Scientist: The target is a bacterial MSMEG_0570 family protein: MPEMCFQIRWPDGQEENCYSPSLVIGDFLTPGQQYPVRDFVARCEQALTEASSRVQQKYGYFCSSAMDQLGRIQERAGHFETDPDGSVAVEAFKPGRR

The starting design is a nanobody: QVQLVESGGGLVQPGGSLRLSCAASGSVRYITSAGWYRQAPGEQRESVASMPSLYGTEYADSVKGRFTISRDNAKNTVALQMNSLKPEDTAVYYCHARILSSRGLNDYWGQGTQVTVSS

Structure prediction before any mutation:
Amino acid sequence: MPEMCFQIRWPDGQEENCYSPSLVIGDFLTPGQQYPVRDFVARCEQALTEASSRVQQKYGYFCSSAMDQLGRIQERAGHFETDPDGSVAVEAFKPGRR
Amino acid sequence: QVQLVESGGGLVQPGGSLRLSCAASGSVRYITSAGWYRQAPGEQRESVASMPSLYGTEYADSVKGRFTISRDNAKNTVALQMNSLKPEDTAVYYCHARILSSRGLNDYWGQGTQVTVSS
Repeated sequence: MPEMCFQIRWPDGQEENCYSPSLVIGDFLTPGQQYPVRDFVARCEQALTEASSRVQQKYGYFCSSAMDQLGRIQERAGHFETDPDGSVAVEAFKPGRR
Repeated sequence: QVQLVESGGGLVQPGGSLRLSCAASGSVRYITSAGWYRQAPGEQRESVASMPSLYGTEYADSVKGRFTISRDNAKNTVALQMNSLKPEDTAVYYCHARILSSRGLNDYWGQGTQVTVSS
């Protein structure tokens, strides 16, 4: 199962390289698109739990890295809770862990 | 195996409050979404409150301002605080959740808990 990273930019301009153990992220996010922070978090929640489920189905183990990534996204998103105009930009997808 | 069990229902007078709780047990790793539904006799089941995501909440118009849904990920519980209850809120209340478990990502329903609002 191919893994990937998705590169994002938060509303304050900070960039983050996010990990997924599955390409399923591409079903929820599109490079070049921006998403309101809460919409971005909802998409990542669905995508990364689906990715963890696929790892469980295929290899029989729970992917803690996917859930750790989701936790970091959720924590960071909390910093923009009061910004109704804040958006996260999805800049690129990259194959592999980096 | 994962089970959802509702609690906190009962009989209450109009204007009163109840807190429903929904406990997920078994190999629960993460609750991705959750909601409360209700069904009165002779009625269709309707959505009351939901958390389609961790930070998102949605409410039926008839309960806005009176009901609050919440989730405690550490305890794998979902709650519904019901204030200013009306006779029209009388129904069986069902918990729903989408849960990542040792069996993957699946949807689960509780058995329901009766809420009766009457003088």

How does it sit?

Colleague: Mostly against helices. Numbering sequentially along each chain, CDR1 meets the target's Glu45, Thr49, Phe62, Met67, Leu70 and Gln74. CDR2 lies by target Val41, Ala42, Glu45 and Gln74, while CDR3 reaches target Ser53, Gln56, Phe62 and Met67. The binder's framework Arg71 forms a salt bridge with target Glu45. All structures and outcomes here are computed, not measured.

Scientist: Consider Arg29Thr in CDR1, where arginine rests against target Phe62. Does it raise, lower or preserve binding?

Colleague: It is predicted to preserve it, and the parent stays. Threonine still meets Phe62, suggesting the charge is dispensable. Binder Leu100 adds contact with target Thr49, and binder Ser101 a backbone hydrogen bond to target Gln56.

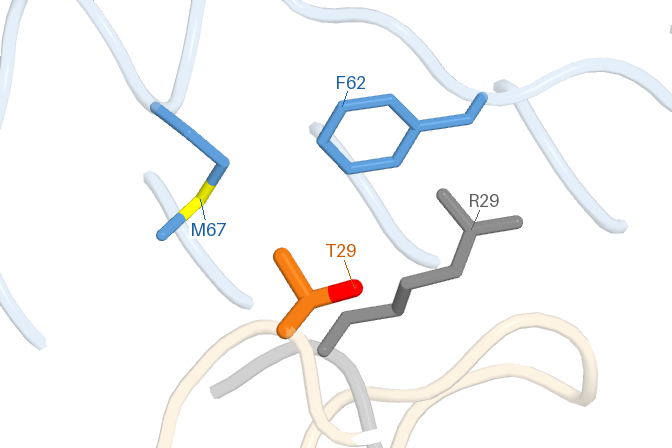
Arg29Thr beside target Phe62 and Met67, with the old side chain gray, the new one orange and target residues blue. The close-ups each come from a single predicted structure, whose polar contacts are dashed; some don't hold up in repeat predictions, and the text doesn't count them.

Scientist: CDR2's Tyr55 leans on target Val41. Does Tyr55Ala enhance binding?

Colleague: No, predicted binding falls sharply, and no reliable placement emerges. A methyl group probably cannot replace the ring's nonpolar surface.

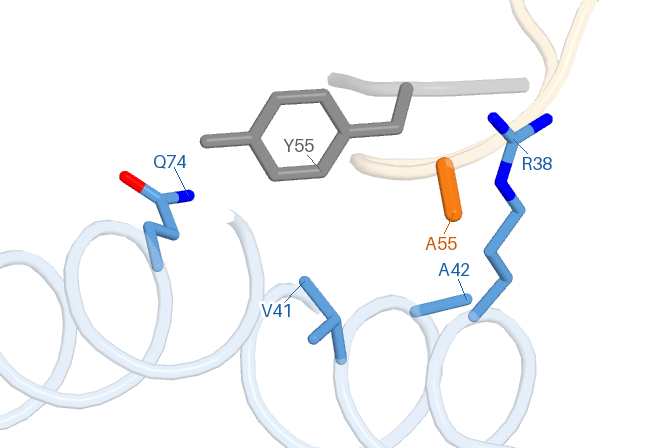
Tyr55Ala laid onto the parent's pose, near target Arg38, Val41 and Ala42.

Scientist: Back to the arginine against target Phe62. What is your best estimate for Arg29Ser?

Colleague: Much weaker, by this estimate, with no convincing pose. Threonine's extra methyl may supply a minimum of packing that serine lacks.

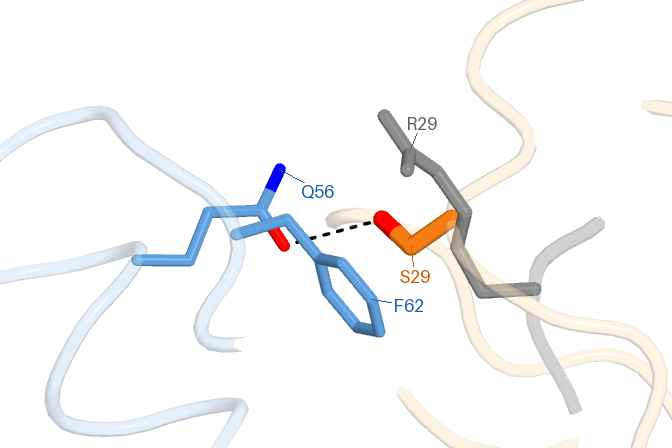
Arg29Ser near target Gln56 and Phe62.

Scientist: CDR1's Tyr30 hydrogen-bonds to target Glu45 and Gln74, and nestles against Glu45, Thr49, Met67 and Leu70. Is Tyr30Met neutral?

Colleague: No, it is predicted to be highly detrimental, leaving the pose uncertain. Methionine offers neither the flat ring nor the hydroxyl, and this partly polar patch may need both.

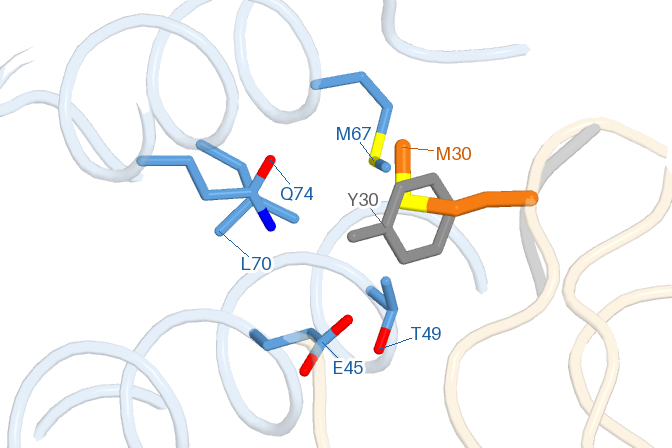
Tyr30Met laid onto the parent's pose, among target Glu45, Thr49, Met67, Leu70 and Gln74.

Scientist: Consider Leu105Glu in CDR3, where leucine makes a backbone hydrogen bond to target Ser53. Which way does binding move?

Colleague: Far down in the prediction, without a dependable pose. Losing a backbone bond isn't an obvious consequence of this swap, so perhaps leucine's side chain helps shape the loop.

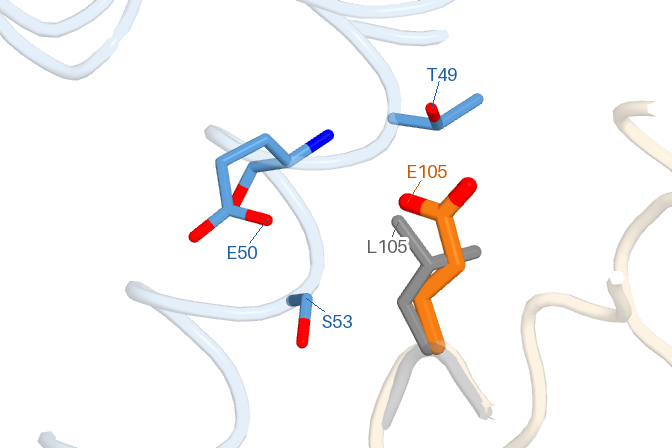
Leu105Glu laid onto the parent's pose, near target Thr49, Glu50 and Ser53.

Scientist: Does Leu105His, at that same backbone contact, enhance binding?

Colleague: No, expected binding is greatly reduced, and again the placement is unclear. Histidine is mostly uncharged, so the shared problem may be losing leucine.

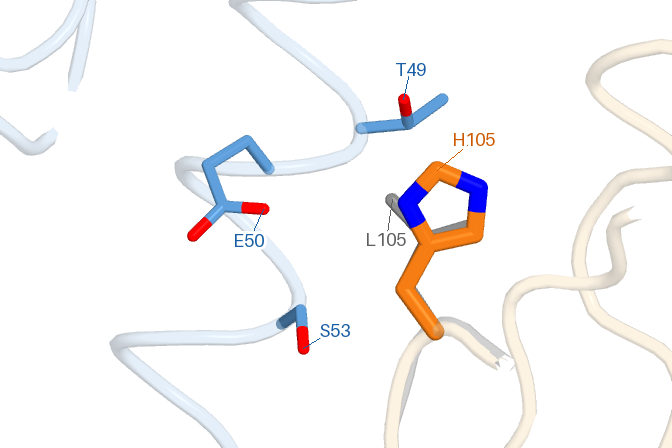
Leu105His laid onto the parent's pose, near target Thr49, Glu50 and Ser53.

Scientist: CDR1's Thr32 touches target Thr49. Would you estimate that Thr32Leu strengthens, weakens or preserves binding?

Colleague: Strengthens, by this estimate, and it becomes the parent. Leucine lies against target Glu45 and Gln46 instead. Both have nonpolar stems beneath their polar tips, which a larger hydrophobic residue can plausibly cover.

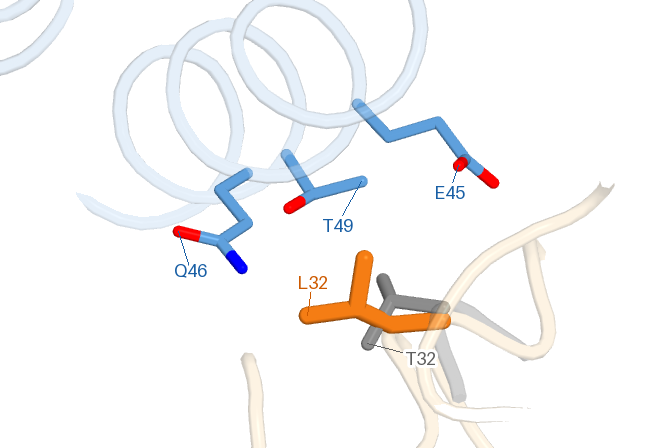
Thr32Leu beside target Glu45, Gln46 and Thr49.

Scientist: Is Arg29His, at the contact with target Phe62, neutral?

Colleague: Yes, about neutral as modelled, so arginine stays. Histidine also meets Phe62, fitting the idea that various side chains larger than serine will serve.

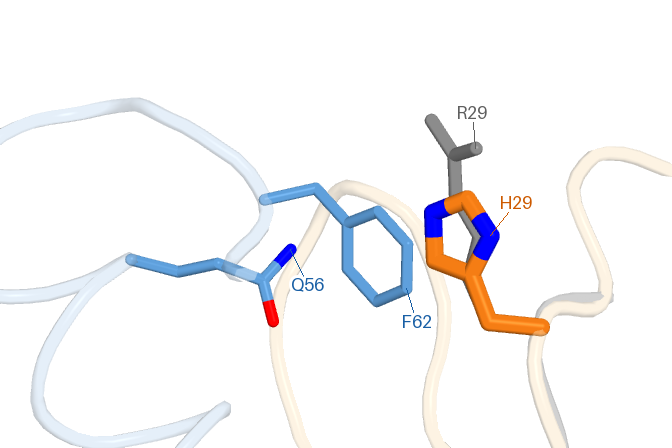
Arg29His near target Gln56 and Phe62.

Scientist: Consider Gly104Ser in CDR3, where glycine only grazes target Ser53 and Gln56. What happens to binding?

Colleague: It is predicted to drop steeply, with no settled pose. Such faint contacts don't explain that. The loop may need a backbone turn that glycine adopts most easily.

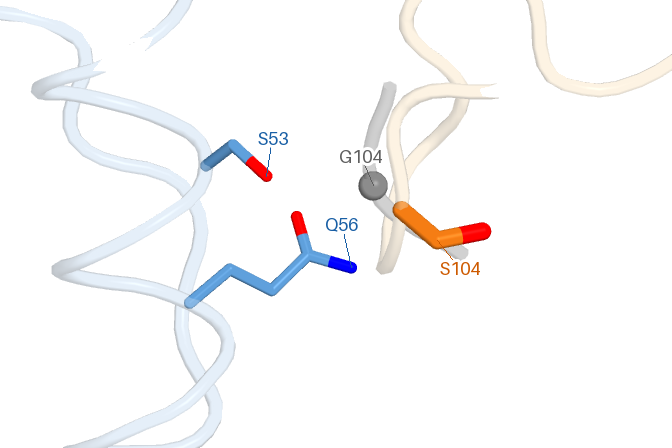
Gly104Ser laid onto the parent's pose, near target Ser53 and Gln56.

Scientist: CDR2's Leu54 touches target Gln74 and hydrogen-bonds through its backbone to target Glu45. Does Leu54Thr enhance binding?

Colleague: Yes, predicted binding improves, making this the parent. Threonine keeps the backbone bond and adds a side-chain bond to Glu45, while binder Ser101 gains a backbone bond to target Gln56. Glu45 loses its hydrogen bond with binder Tyr30 and its salt bridge with binder Arg71, so the nearby hydroxyl may suit the carboxylate better.

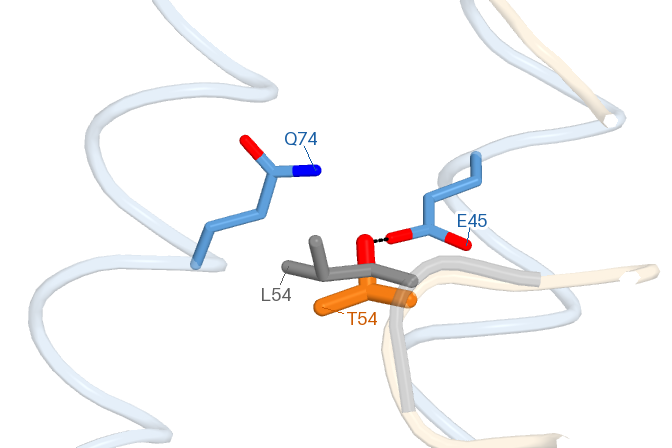
Leu54Thr beside target Glu45 and Gln74.

Scientist: CDR2's Gly56 has no lasting contact with the target. Your best estimate for Gly56Tyr?

Colleague: Stronger, by this estimate, and the swap is carried forward. Tyrosine settles against target Arg38. Aromatic rings pair well with arginine's flat charged group, and this one probably extends the interface.

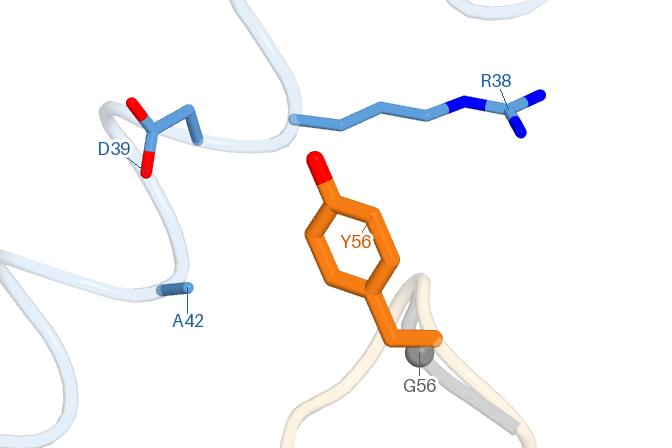
Gly56Tyr near target Arg38, Asp39 and Ala42.

Scientist: CDR3's Ser102 makes a backbone hydrogen bond to target Gln56. Is Ser102Asp neutral?

Colleague: Yes, essentially neutral in the prediction, and the parent is unchanged. The bond persists, and binder Leu100 picks up contact with target Phe62. The backbone seems to do the work at position 102.

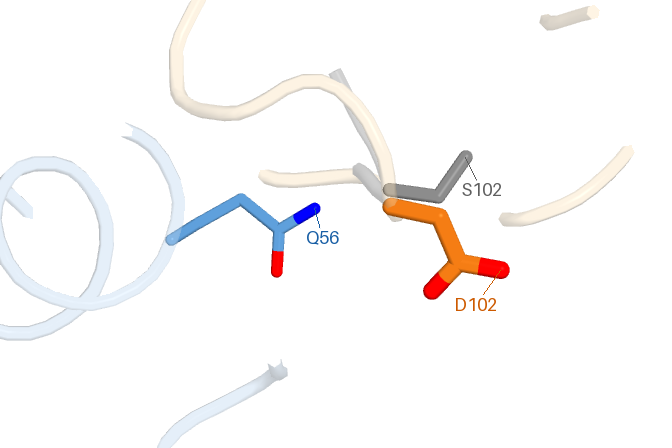
Ser102Asp beside target Gln56.

Scientist: Consider Ser53Arg in the binder's CDR2, where serine sits against target Ala42. Does binding rise, fall or hold?

Colleague: Computed binding falls a long way. Arginine touches Ala42 and hydrogen-bonds to target Gln46, and binder Tyr30 and Arg71 regain their bonds to target Glu45. But binder Leu32 loses Gln46, and binder Tyr55 loses a contact it has by now made with target Glu81. The bulk probably unsettles its neighbours.

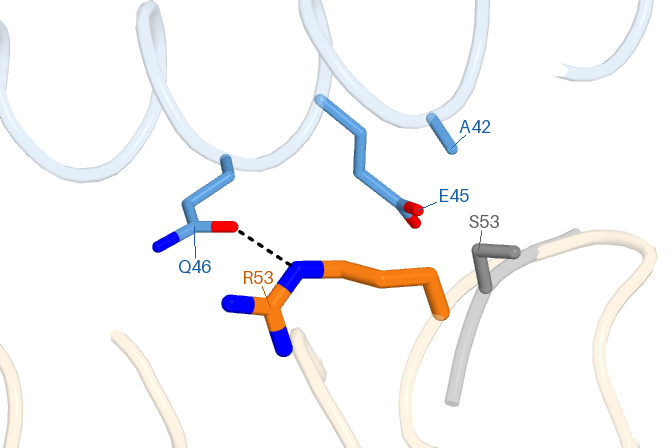
Ser53Arg beside target Ala42, Glu45 and Gln46.

Scientist: Does Ser53Lys, replacing that same serine against target Ala42, enhance binding?

Colleague: No, it is predicted to reduce it severely, with no trustworthy pose. Both long, positive side chains fare badly, suggesting this spot suits something small.

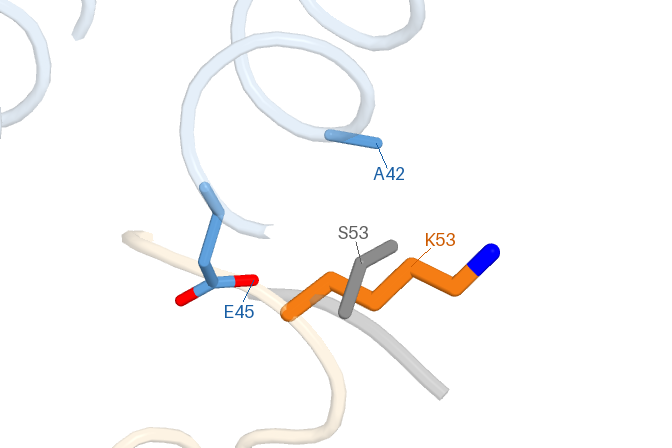
Ser53Lys near target Ala42 and Glu45.

Scientist: Binder Tyr55 now lies against target Arg38, Val41 and Glu81, and hydrogen-bonds to Glu81. How do you estimate Tyr55Ser?

Colleague: Weaker, by this estimate. Serine touches Arg38 and bonds to it through the backbone, while binder Tyr30 and Thr54 add contacts with target Glu45. But Val41 and Glu81 are lost, so, as with alanine, the missing ring is the likely cost.

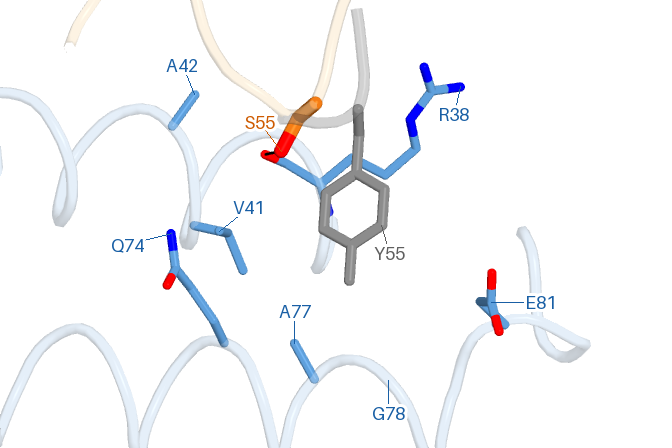
Tyr55Ser near target Arg38, Val41 and Glu81.

Scientist: CDR3's Leu100 rests on target Ser53 and Met67. Is Leu100Val neutral?

Colleague: No, it is modelled as detrimental. Valine touches target Thr49 instead, and is apparently too short to reach Met67.

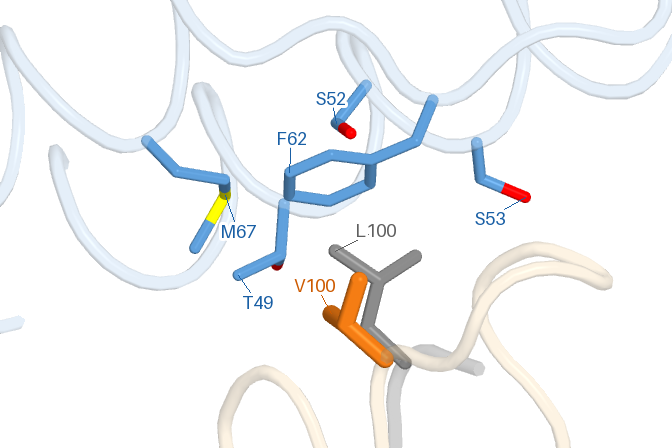
Leu100Val near target Thr49, Ser53, Phe62 and Met67.

Scientist: Consider Leu32Asn, where the binder's leucine covers target Glu45 and Gln46. Does it raise, lower or preserve binding?

Colleague: It lowers predicted binding. Asparagine hydrogen-bonds to target Thr49 and the backbone of Glu45, but this probably doesn't repay the lost nonpolar packing. Leucine outperforms both polar residues seen here.

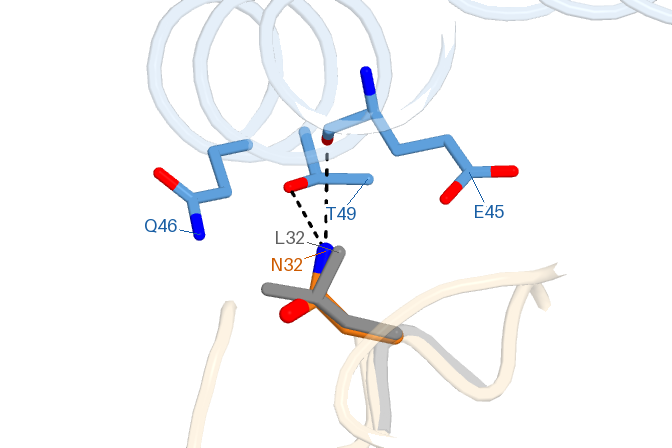
Leu32Asn beside target Glu45, Gln46 and Thr49.

Scientist: Does Leu105Lys, at the binder's backbone bond to target Ser53, enhance binding?

Colleague: No, expected binding is far lower. Lysine touches target Thr49 and forms a salt bridge with target Glu50, and binder Tyr30 regains its bond to Glu45. However, the backbone bond to Ser53 goes, as does binder Tyr55's bond to Glu81. With glutamate and histidine also faring badly, leucine's shape or nonpolar character seems to matter more than charge pairing.

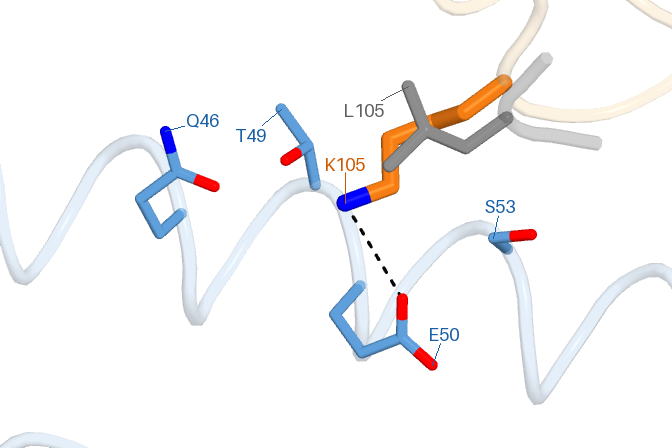
Leu105Lys near target Thr49, Glu50 and Ser53.

Scientist: Which design comes out best overall?

Colleague: Thr32Leu/Leu54Thr/Gly56Tyr, with a confidently modelled interface and predicted binding far better than the start: QVQLVESGGGLVQPGGSLRLSCAASGSVRYILSAGWYRQAPGEQRESVASMPSTYYTEYADSVKGRFTISRDNAKNTVALQMNSLKPEDTAVYYCHARILSSRGLNDYWGQGTQVTVSS

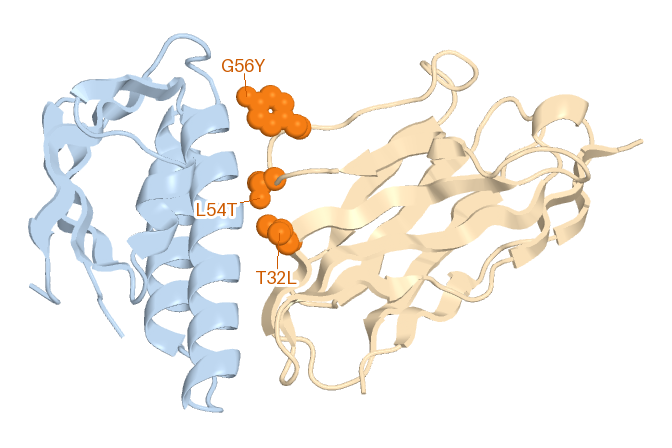
The final complex, with the target pale blue, the binder pale orange and side chains that differ from the start as orange spheres.

Scientist: So what does this target want from a binder?

Colleague: The predictions favor tyrosines at binder position 30, against target Thr49, Met67, Leu70 and Gln74; at 55, against Arg38, Val41 and Glu81; and at 56, against Arg38. They favor leucine at 32, over target Glu45 and Gln46, and at 100, reaching Met67. Position 54 suits a threonine bonding to target Glu45, and 53 a small residue against Ala42. CDR3 does best keeping Gly104, Leu105 and its backbone bonds to target Ser53 and Gln56.

There is latitude at binder position 102, and at 29 provided the side chain can still cover target Phe62. The predictions argue against shrinking Tyr55 or Leu100, removing Tyr30's ring, putting long, positive residues at binder position 53, and trading the leucines at 32 or 105 for polar residues, even when a new hydrogen bond or salt bridge results.